# Modelling side-chain replacements in a minibinder for a GntR-family regulator

The target was a GntR-family DNA-binding transcriptional regulator from Roseobacteraceae.

Target sequence: MDKAENGGDQRRSMVAYEVLLEKILSGELLPGSIIQERRLTEEIGVSRTPVRDALLMLENEGLLVRREPRMLQVKHMDTREYFDNLHIRQILEPEAASLAAQRVATAEVEALEARIEALAASDEPERAEIRATDERLHEMIGLNSGNPQLWRIVQGLRLQTLVFDVKSLPERRQATFAEHLTILGALKARNSDAARDAMFSHLENVRKSIIDHLTGGGASGR

Starting binder sequence: MKLSLVELFKRLMRRVFRRFNGGSGDFEKFLSQFDFSDPDDQKFIKNIFKNPKMRKYAERLPD

Predicted starting complex, target first:
Amino acid sequence: MDKAENGGDQRRSMVAYEVLLEKILSGELLPGSIIQERRLTEEIGVSRTPVRDALLMLENEGLLVRREPRMLQVKHMDTREYFDNLHIRQILEPEAASLAAQRVATAEVEALEARIEALAASDEPERAEIRATDERLHEMIGLNSGNPQLWRIVQGLRLQTLVFDVKSLPERRQATFAEHLTILGALKARNSDAARDAMFSHLENVRKSIIDHLTGGGASGR
Amino acid sequence: MKLSLVELFKRLMRRVFRRFNGGSGDFEKFLSQFDFSDPDDQKFIKNIFKNPKMRKYAERLPD
């Protein structure tokens, strides 16, 4: 990690980046919305430089787009981009799961299993907690793949989906919990092939559910 | 039960650490980039958590 001579601004820009990313994830900043830099600076309570640096990082990652010289906007990922993105994820994430099966600590798997089982048993699980467990699963797999380059690529691909119209499909909630538990079970069993297959199947189910939503479903995405 | 601002910030910093370091390296060294006795860092931390949504988010992050 860096500790540059101007480390105060850089370290604060990393924090500002995470704060801004959470605003996108939570729906506080919707796809297509216009970035109001002064307002964000005031809300975060830091100087302009860390916020501008964080916005540049988000733009470079494709989460923000510059529509005009002074208009920065949250990207609105279209359907073709989403499925192109998902296709790459279906190649890479099953491999990450296969590798993680041989590396992840059993205690990490069991802790996440317990959290997901509690959510699945809850009558009204908190959306933020569901999201946190989803993020934790993919993070745990990527960080334990033994290949930092693989994790970096997968993390970027997953981040880009934050700006797609469909954030979640409530009808898929329990199926998603079951699919995550299947992945975790394969990891706990140290079964690389089962982990690969479970992750691929999960992503295929995600793909199919989005197709079904867009072709026969409601208008609930946006 | 209410977590201190320092505890909330440590959770947020662990998230930042994992994102930018791939989970490798020394988290305590990364965290030391902030000095919790420095008034400027204290102000930065306080301002982030003036937002109730940010406090709720950090409370849900793993240790």

All structures and binding effects described here are computed predictions that only experiments could confirm.

## 1. Mutant M54I

Met54, in the binder's fourth helix, rested against the target's Val19 and Glu22. With isoleucine in its place, the mutant underperformed the starting design in silico, so that design remained the baseline. Ile54 kept the contact with target Val19 but lost Glu22, and binder Arg18 lost its salt bridge to target Glu139. The shorter, branched side chain probably lacked methionine's reach.

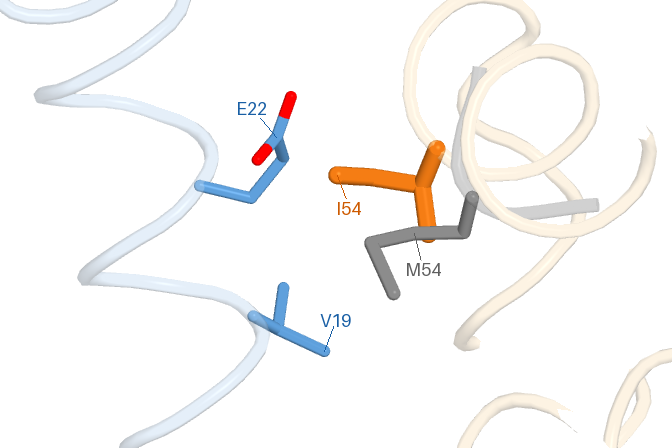
M54I near target Val19 and Glu22, with the old side chain in gray, the new one in orange and target residues in blue. Here and below, any dashes link polar atoms that lie close in one sampled model; the text goes by what most predictions agree on, which may be fewer bonds.

## 2. Mutant F44R

Arginine replaced Phe44 of the binder's third helix, whose ring lay against target Arg12, Val15 and Val46. The mutant underperformed by a wide margin in silico and was discarded. No reliable binding arrangement emerged, but a positive charge would plausibly be unwelcome between nonpolar valines and another arginine.

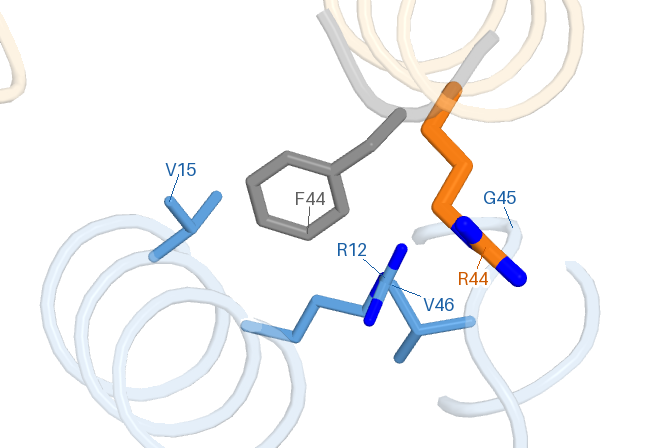
F44R with target Arg12, Val15, Gly45 and Val46.

## 3. Mutant F20L

In the binder's first helix, Phe20 nestled against target Met14, Tyr17 and Met57. Changing it to leucine gave a mutant that greatly underperformed in silico, so phenylalanine stayed. The complex could not be modelled with confidence. Since leucine is also hydrophobic, the size and flat shape of the ring may have mattered in this patch of aromatic and sulfur-containing side chains.

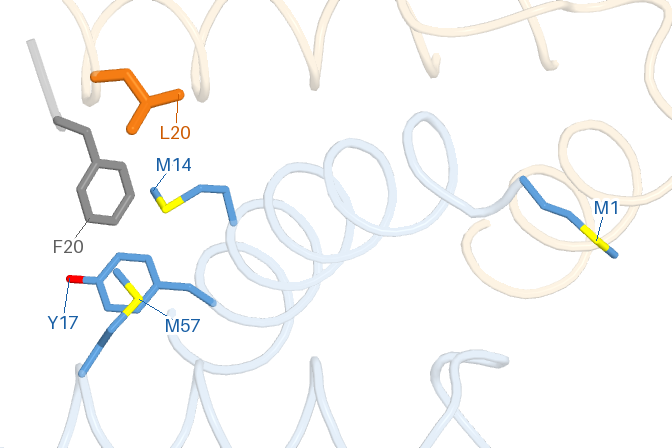
F20L beside target Met14, Tyr17 and Met57.

## 4. Mutant F20M, G22M, D41Q

This mutant altered binder Phe20 again, along with Gly22, which grazed target Leu143, and Asp41, which formed salt bridges with target Arg11 and Arg12. In silico it underperformed severely and was dropped. Its placement on the target was uncertain. Losing either the ring or the negative charge could have been responsible, as could restricting a flexible loop glycine.

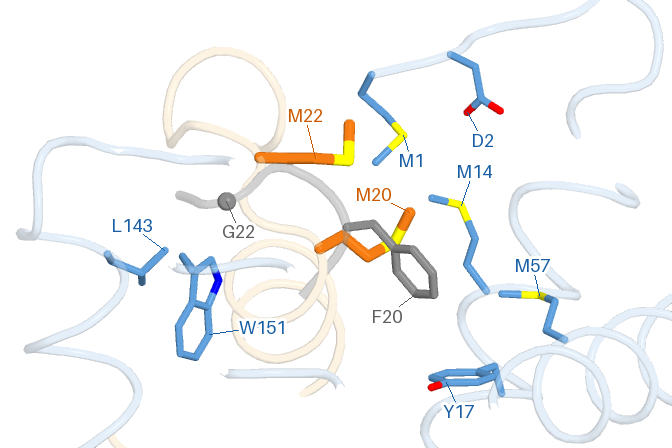
F20M and G22M superimposed on the baseline's pose, near target Met14, Tyr17, Met57, Leu143 and Trp151.

## 5. Mutant N21F

Asn21, at the end of the binder's first helix, had no consistent contact with the target and was replaced by phenylalanine. The mutant outperformed the starting design in silico and became the baseline. Phe21 settled against target Met14, which the neighboring binder Phe20 already touched. The gain probably came from extending this hydrophobic cluster with a previously unused position.

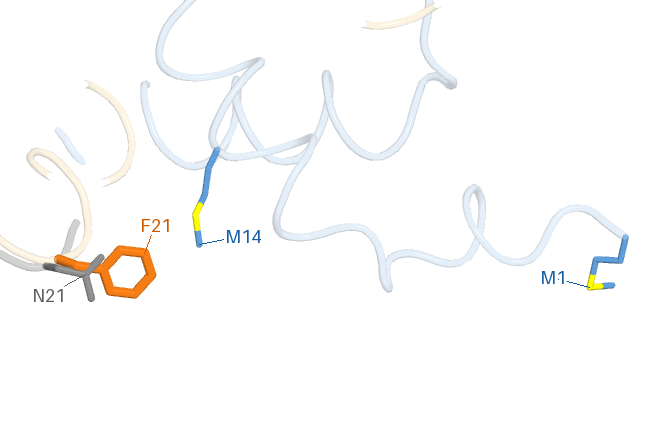
N21F with target Met1 and Met14.

## 6. Mutant D40L, D41Y, N51H

Of the binder residues replaced here, Asp40 brushed target Arg12, Asp41 paired with target Arg11 and Arg12, and Asn51 lightly met target Lys23 and Glu28. The combination heavily underperformed the N21F baseline in silico and was rejected. It yielded no dependable complex. Removing negative charge beside the target's arginines was a likely cause, although no replacement was tested separately.

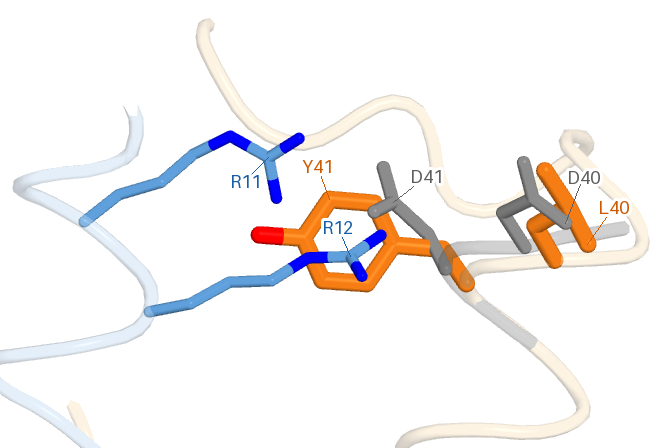
D41Y and D40L overlaid on the baseline's pose, with target Arg11 and Arg12.

## 7. Mutant R19M, F20W, Q33Y

Binder Arg19 lay along target Tyr17 and Leu21 and formed a salt bridge with Glu18. Binder Phe20 occupied the patch around target Met14, and binder Gln33 made a backbone hydrogen bond with target Arg11. With all three replaced, the mutant underperformed badly in silico, leaving the baseline unchanged. No trustworthy structure was available to explain this, but a lost charge pair and an oversized tryptophan were both possible causes.

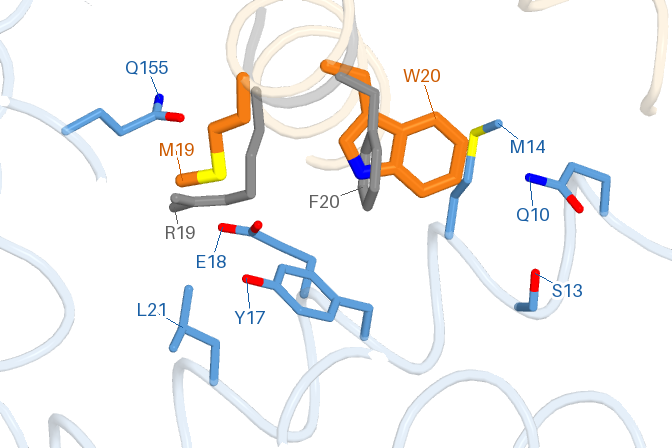
F20W and R19M placed on the baseline's pose, near target Met14, Tyr17, Glu18 and Leu21.

## 8. Mutant F44L

Leucine replaced binder Phe44, which spanned target Arg12, Val15 and Val46. This mutant underperformed in silico and was not kept. Of those partners Leu44 retained only Val15, and other contacts disappeared, including that between binder Phe30 and target Met14. Leucine apparently suited this surface better than arginine had, but covered too little of it.

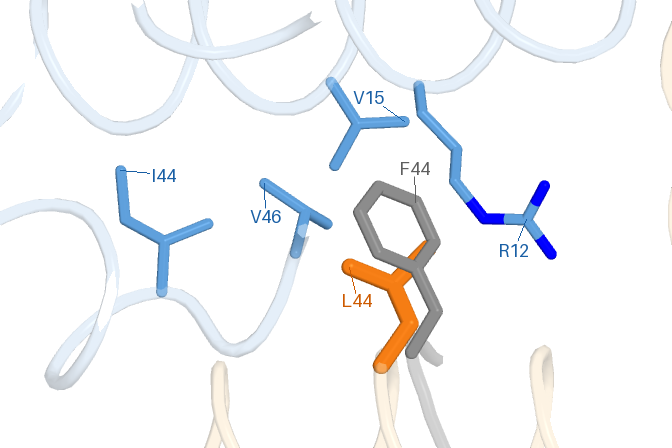
F44L among target Arg12, Val15, Ile44 and Val46.

## 9. Mutant I48V

Ile48, in the binder's third helix, only skimmed target Val15, Val19 and Ile44. Shortening it to valine left performance in silico essentially unchanged, and the baseline kept isoleucine. Val48 skimmed the same residues as well as target Val46, suggesting that the missing carbon had contributed little.

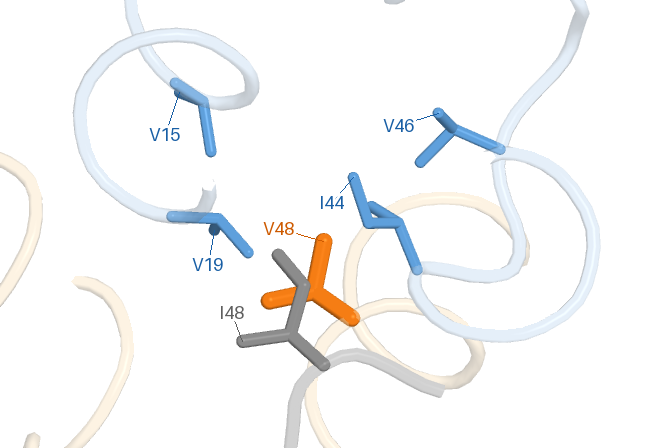
I48V with target Val15, Val19, Ile44 and Val46.

## 10. Mutant N51Y

Tyrosine replaced Asn51, a binder loop residue in marginal contact with target Lys23 and Glu28. The result underperformed sharply in silico and was set aside. Tyr51 leaned on target Glu43, while binder Phe9 lost contact with target Val15. These changes did not readily explain so large a loss, though a rigid, bulky ring may have fitted the loop poorly.

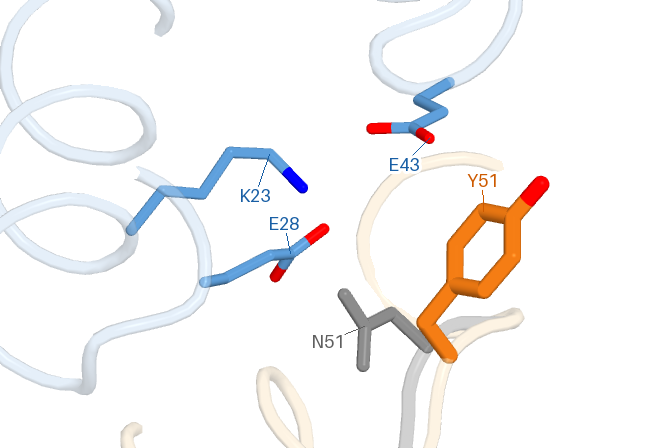
N51Y near target Lys23, Glu28 and Glu43.

## 11. Mutant F34W, N51M, R60S

Three binder positions changed together. Phe34 sat in a loop against target Arg11, Arg12 and Val15; binder Asn51 grazed target Lys23 and Glu28; and binder Arg60, in the fourth helix, formed salt bridges with target Glu126 and Glu129. In silico the mutant outperformed the baseline, and all three replacements were carried forward with N21F.

Trp34 covered target Arg11 and Val15, and Met51 reached target Val19 and Glu43. Ser60 gave up the salt bridges but sat against target Ala128 and Glu129 and made a backbone hydrogen bond with target Arg115. Meanwhile, binder Lys56 took over the pairing with target Glu126. Closer packing may have explained the gain, but it could not be assigned to any single replacement.

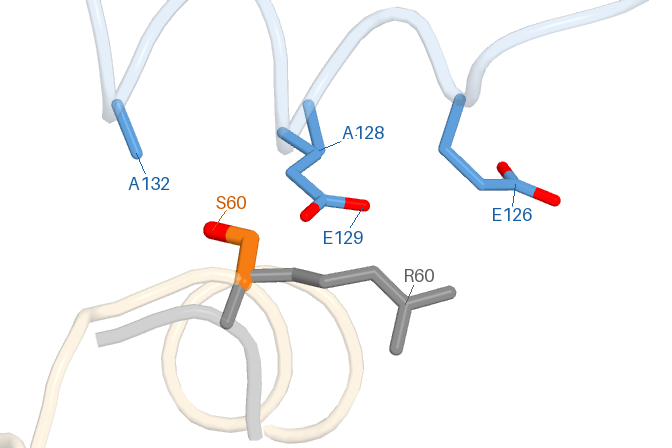
R60S with target Glu126, Ala128, Glu129 and Ala132.

## 12. Mutant D41W, F44L, K56Y

These replacements removed binder Asp41, paired with target Arg11 and Arg12; binder Phe44, lying on target Arg12, Val15 and Val46; and binder Lys56, paired with target Glu126. The mutant greatly underperformed the new baseline in silico and was discarded. Trp41 touched the arginines without balancing their charge, Leu44 held only target Val46, and Tyr56 found no stable partner. Lost salt bridges probably compounded the penalty seen earlier with F44L alone.

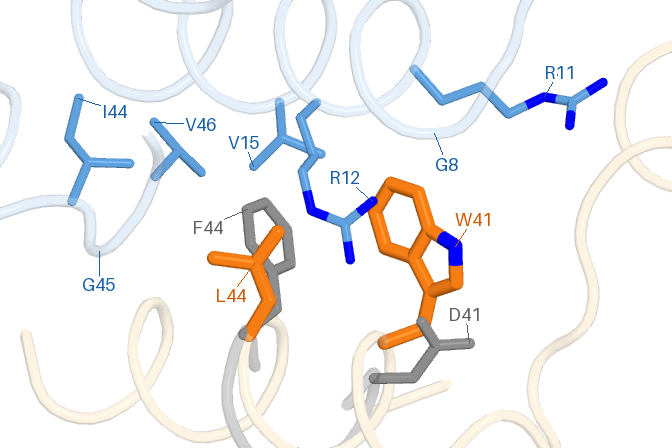
F44L and D41W near target Arg11, Arg12, Val15 and Val46.

## 13. Mutant N47S

Serine replaced Asn47 of the binder's third helix, which made glancing contact with target Glu43, Ile44 and Gly45. The mutant roughly matched the baseline in silico and was not adopted. Ser47 formed a hydrogen bond to the backbone of target Ile44, perhaps gaining little because such bonds replace similar ones with water.

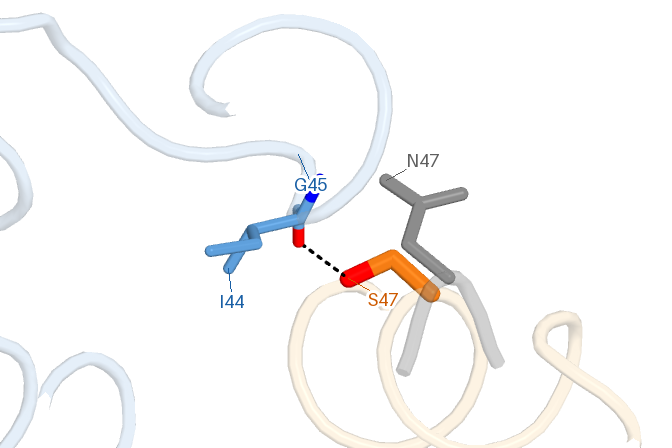
N47S beside target Ile44 and Gly45.

## 14. Mutant L12F, R15E, F21N

All three replacements lay in the binder's first helix, where Leu12 brushed target Val15 and Glu18, Arg15 formed salt bridges with target Glu18, Glu135 and Glu139, and Phe21 touched target Met14. The mutant underperformed in silico, and the baseline stood. Phe12 made fuller contact with target Val15 and Glu18, but Glu15 put a negative charge near target Glu135, and Asn21 no longer held target Met14. Charge repulsion and the reversal of N21F probably outweighed any added packing.

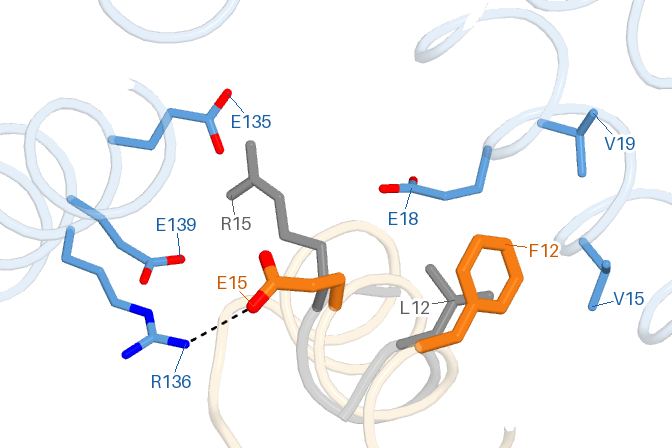
R15E and L12F with target Val15, Glu18, Glu135 and Glu139.

## 15. Mutant R15A, W34F, F49L

This mutant replaced binder Arg15, which bridged the target's glutamates; binder Trp34, which covered target Arg11 and Val15; and binder Phe49, which had no lasting target contact. It underperformed by a large margin in silico and was rejected. Neither Ala15 nor Leu49 engaged the target steadily, and Phe34 kept only target Arg11. The missing salt bridges and smaller ring were plausible causes, though F49L might also have disturbed the binder's fold.

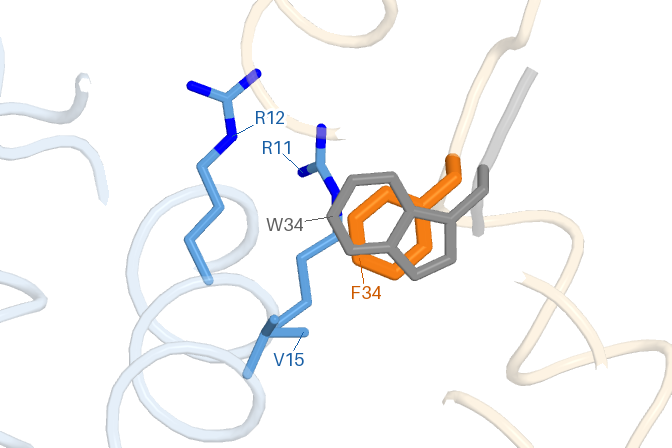
W34F near target Arg11, Arg12 and Val15.

## 16. Mutant W34N

Binder Trp34, resting on target Arg11 and Val15, was next changed alone, to asparagine. In silico this mutant underperformed severely, so tryptophan was retained. Asn34 touched only target Arg11, the binder shifted on the target, and binder Arg15 lost its salt bridge to target Glu139. A large ring here seemed to help position the whole binder, although this comparison did not show whether tryptophan surpassed phenylalanine.

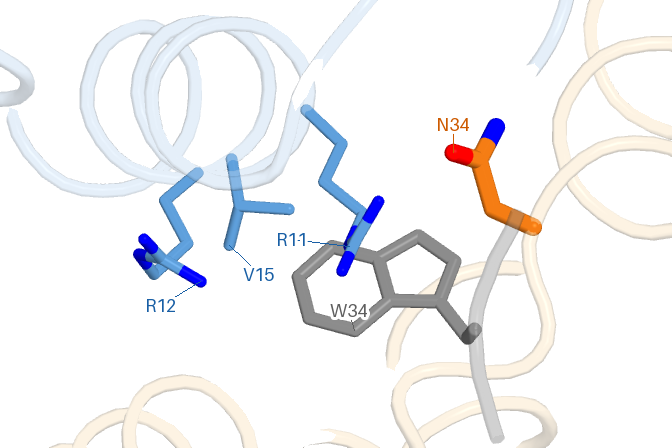
W34N with target Arg11, Arg12 and Val15.

## 17. Mutant F20L, W34F, N47R

Before replacement, binder Phe20 contacted target Met14, Tyr17 and Met57, binder Trp34 covered target Arg11 and Val15, and binder Asn47 skimmed target Glu43 through Gly45. The mutant heavily underperformed in silico and was dropped. Leu20 kept only target Met14 and Phe34 only target Arg11, while Arg47 formed a hydrogen bond to the backbone of target Glu42. Binder Phe21 also lost target Met14. Reduced aromatic packing was the likely reason, consistent with the result for F20L alone.

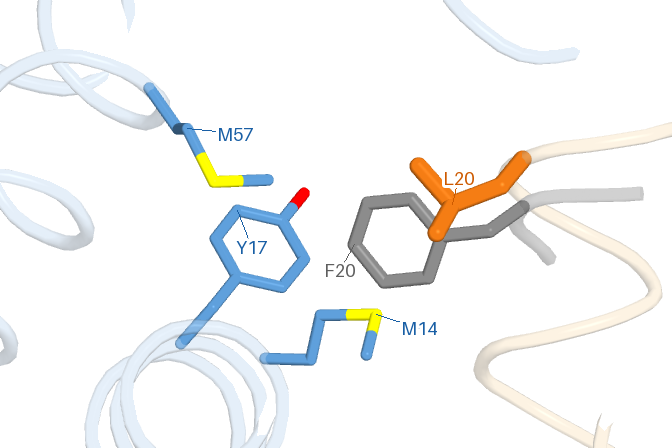
F20L with target Met14, Tyr17 and Met57.

## The final design and what the target favors

The best design was mutant 11, carrying N21F, F34W, N51M and R60S. It far outperformed the starting design in silico, and its interface was predicted with confidence.

Final binder sequence: MKLSLVELFKRLMRRVFRRFFGGSGDFEKFLSQWDFSDPDDQKFIKNIFKMPKMRKYAESLPD

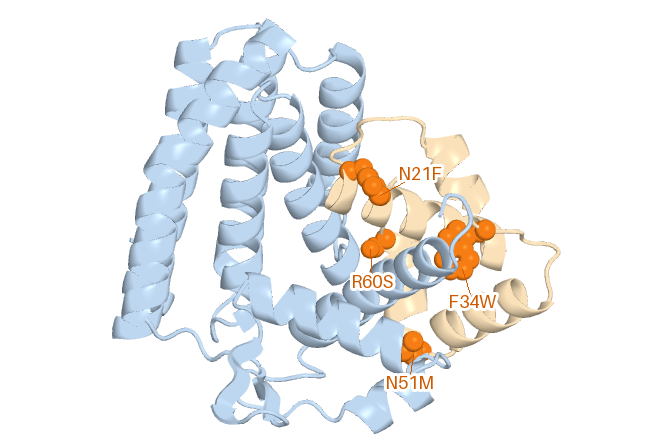
The final complex, with the target in pale blue, the binder in pale orange and side chains that differ from the start as orange spheres.

The predictions favor a binder that lays aromatic rings along the target helix bearing Met14 and Val15. Binder positions 20 and 21 favor phenylalanine against target Met14, position 44 favors phenylalanine across target Arg12, Val15 and Val46, and position 34 favors a large ring such as tryptophan. Near target Val19, methionine was preferred to isoleucine at binder position 54. Binder Met51 and Ser60 were supported only in combination with Trp34.

Around this core, the models favor complementary charges: binder Asp41 facing target Arg11 and Arg12, binder Arg15 among target Glu18, Glu135 and Glu139, binder Arg19 beside target Glu18, and binder Lys56 beside target Glu126. This evidence is less direct, because these binder residues were changed only alongside others.

Small replacements at binder positions 47 and 48 made little predicted difference. The changes to avoid in the binder are trading the rings at 20, 34 or 44 for smaller or polar side chains, placing tyrosine at 51, and probably removing or reversing the paired charges.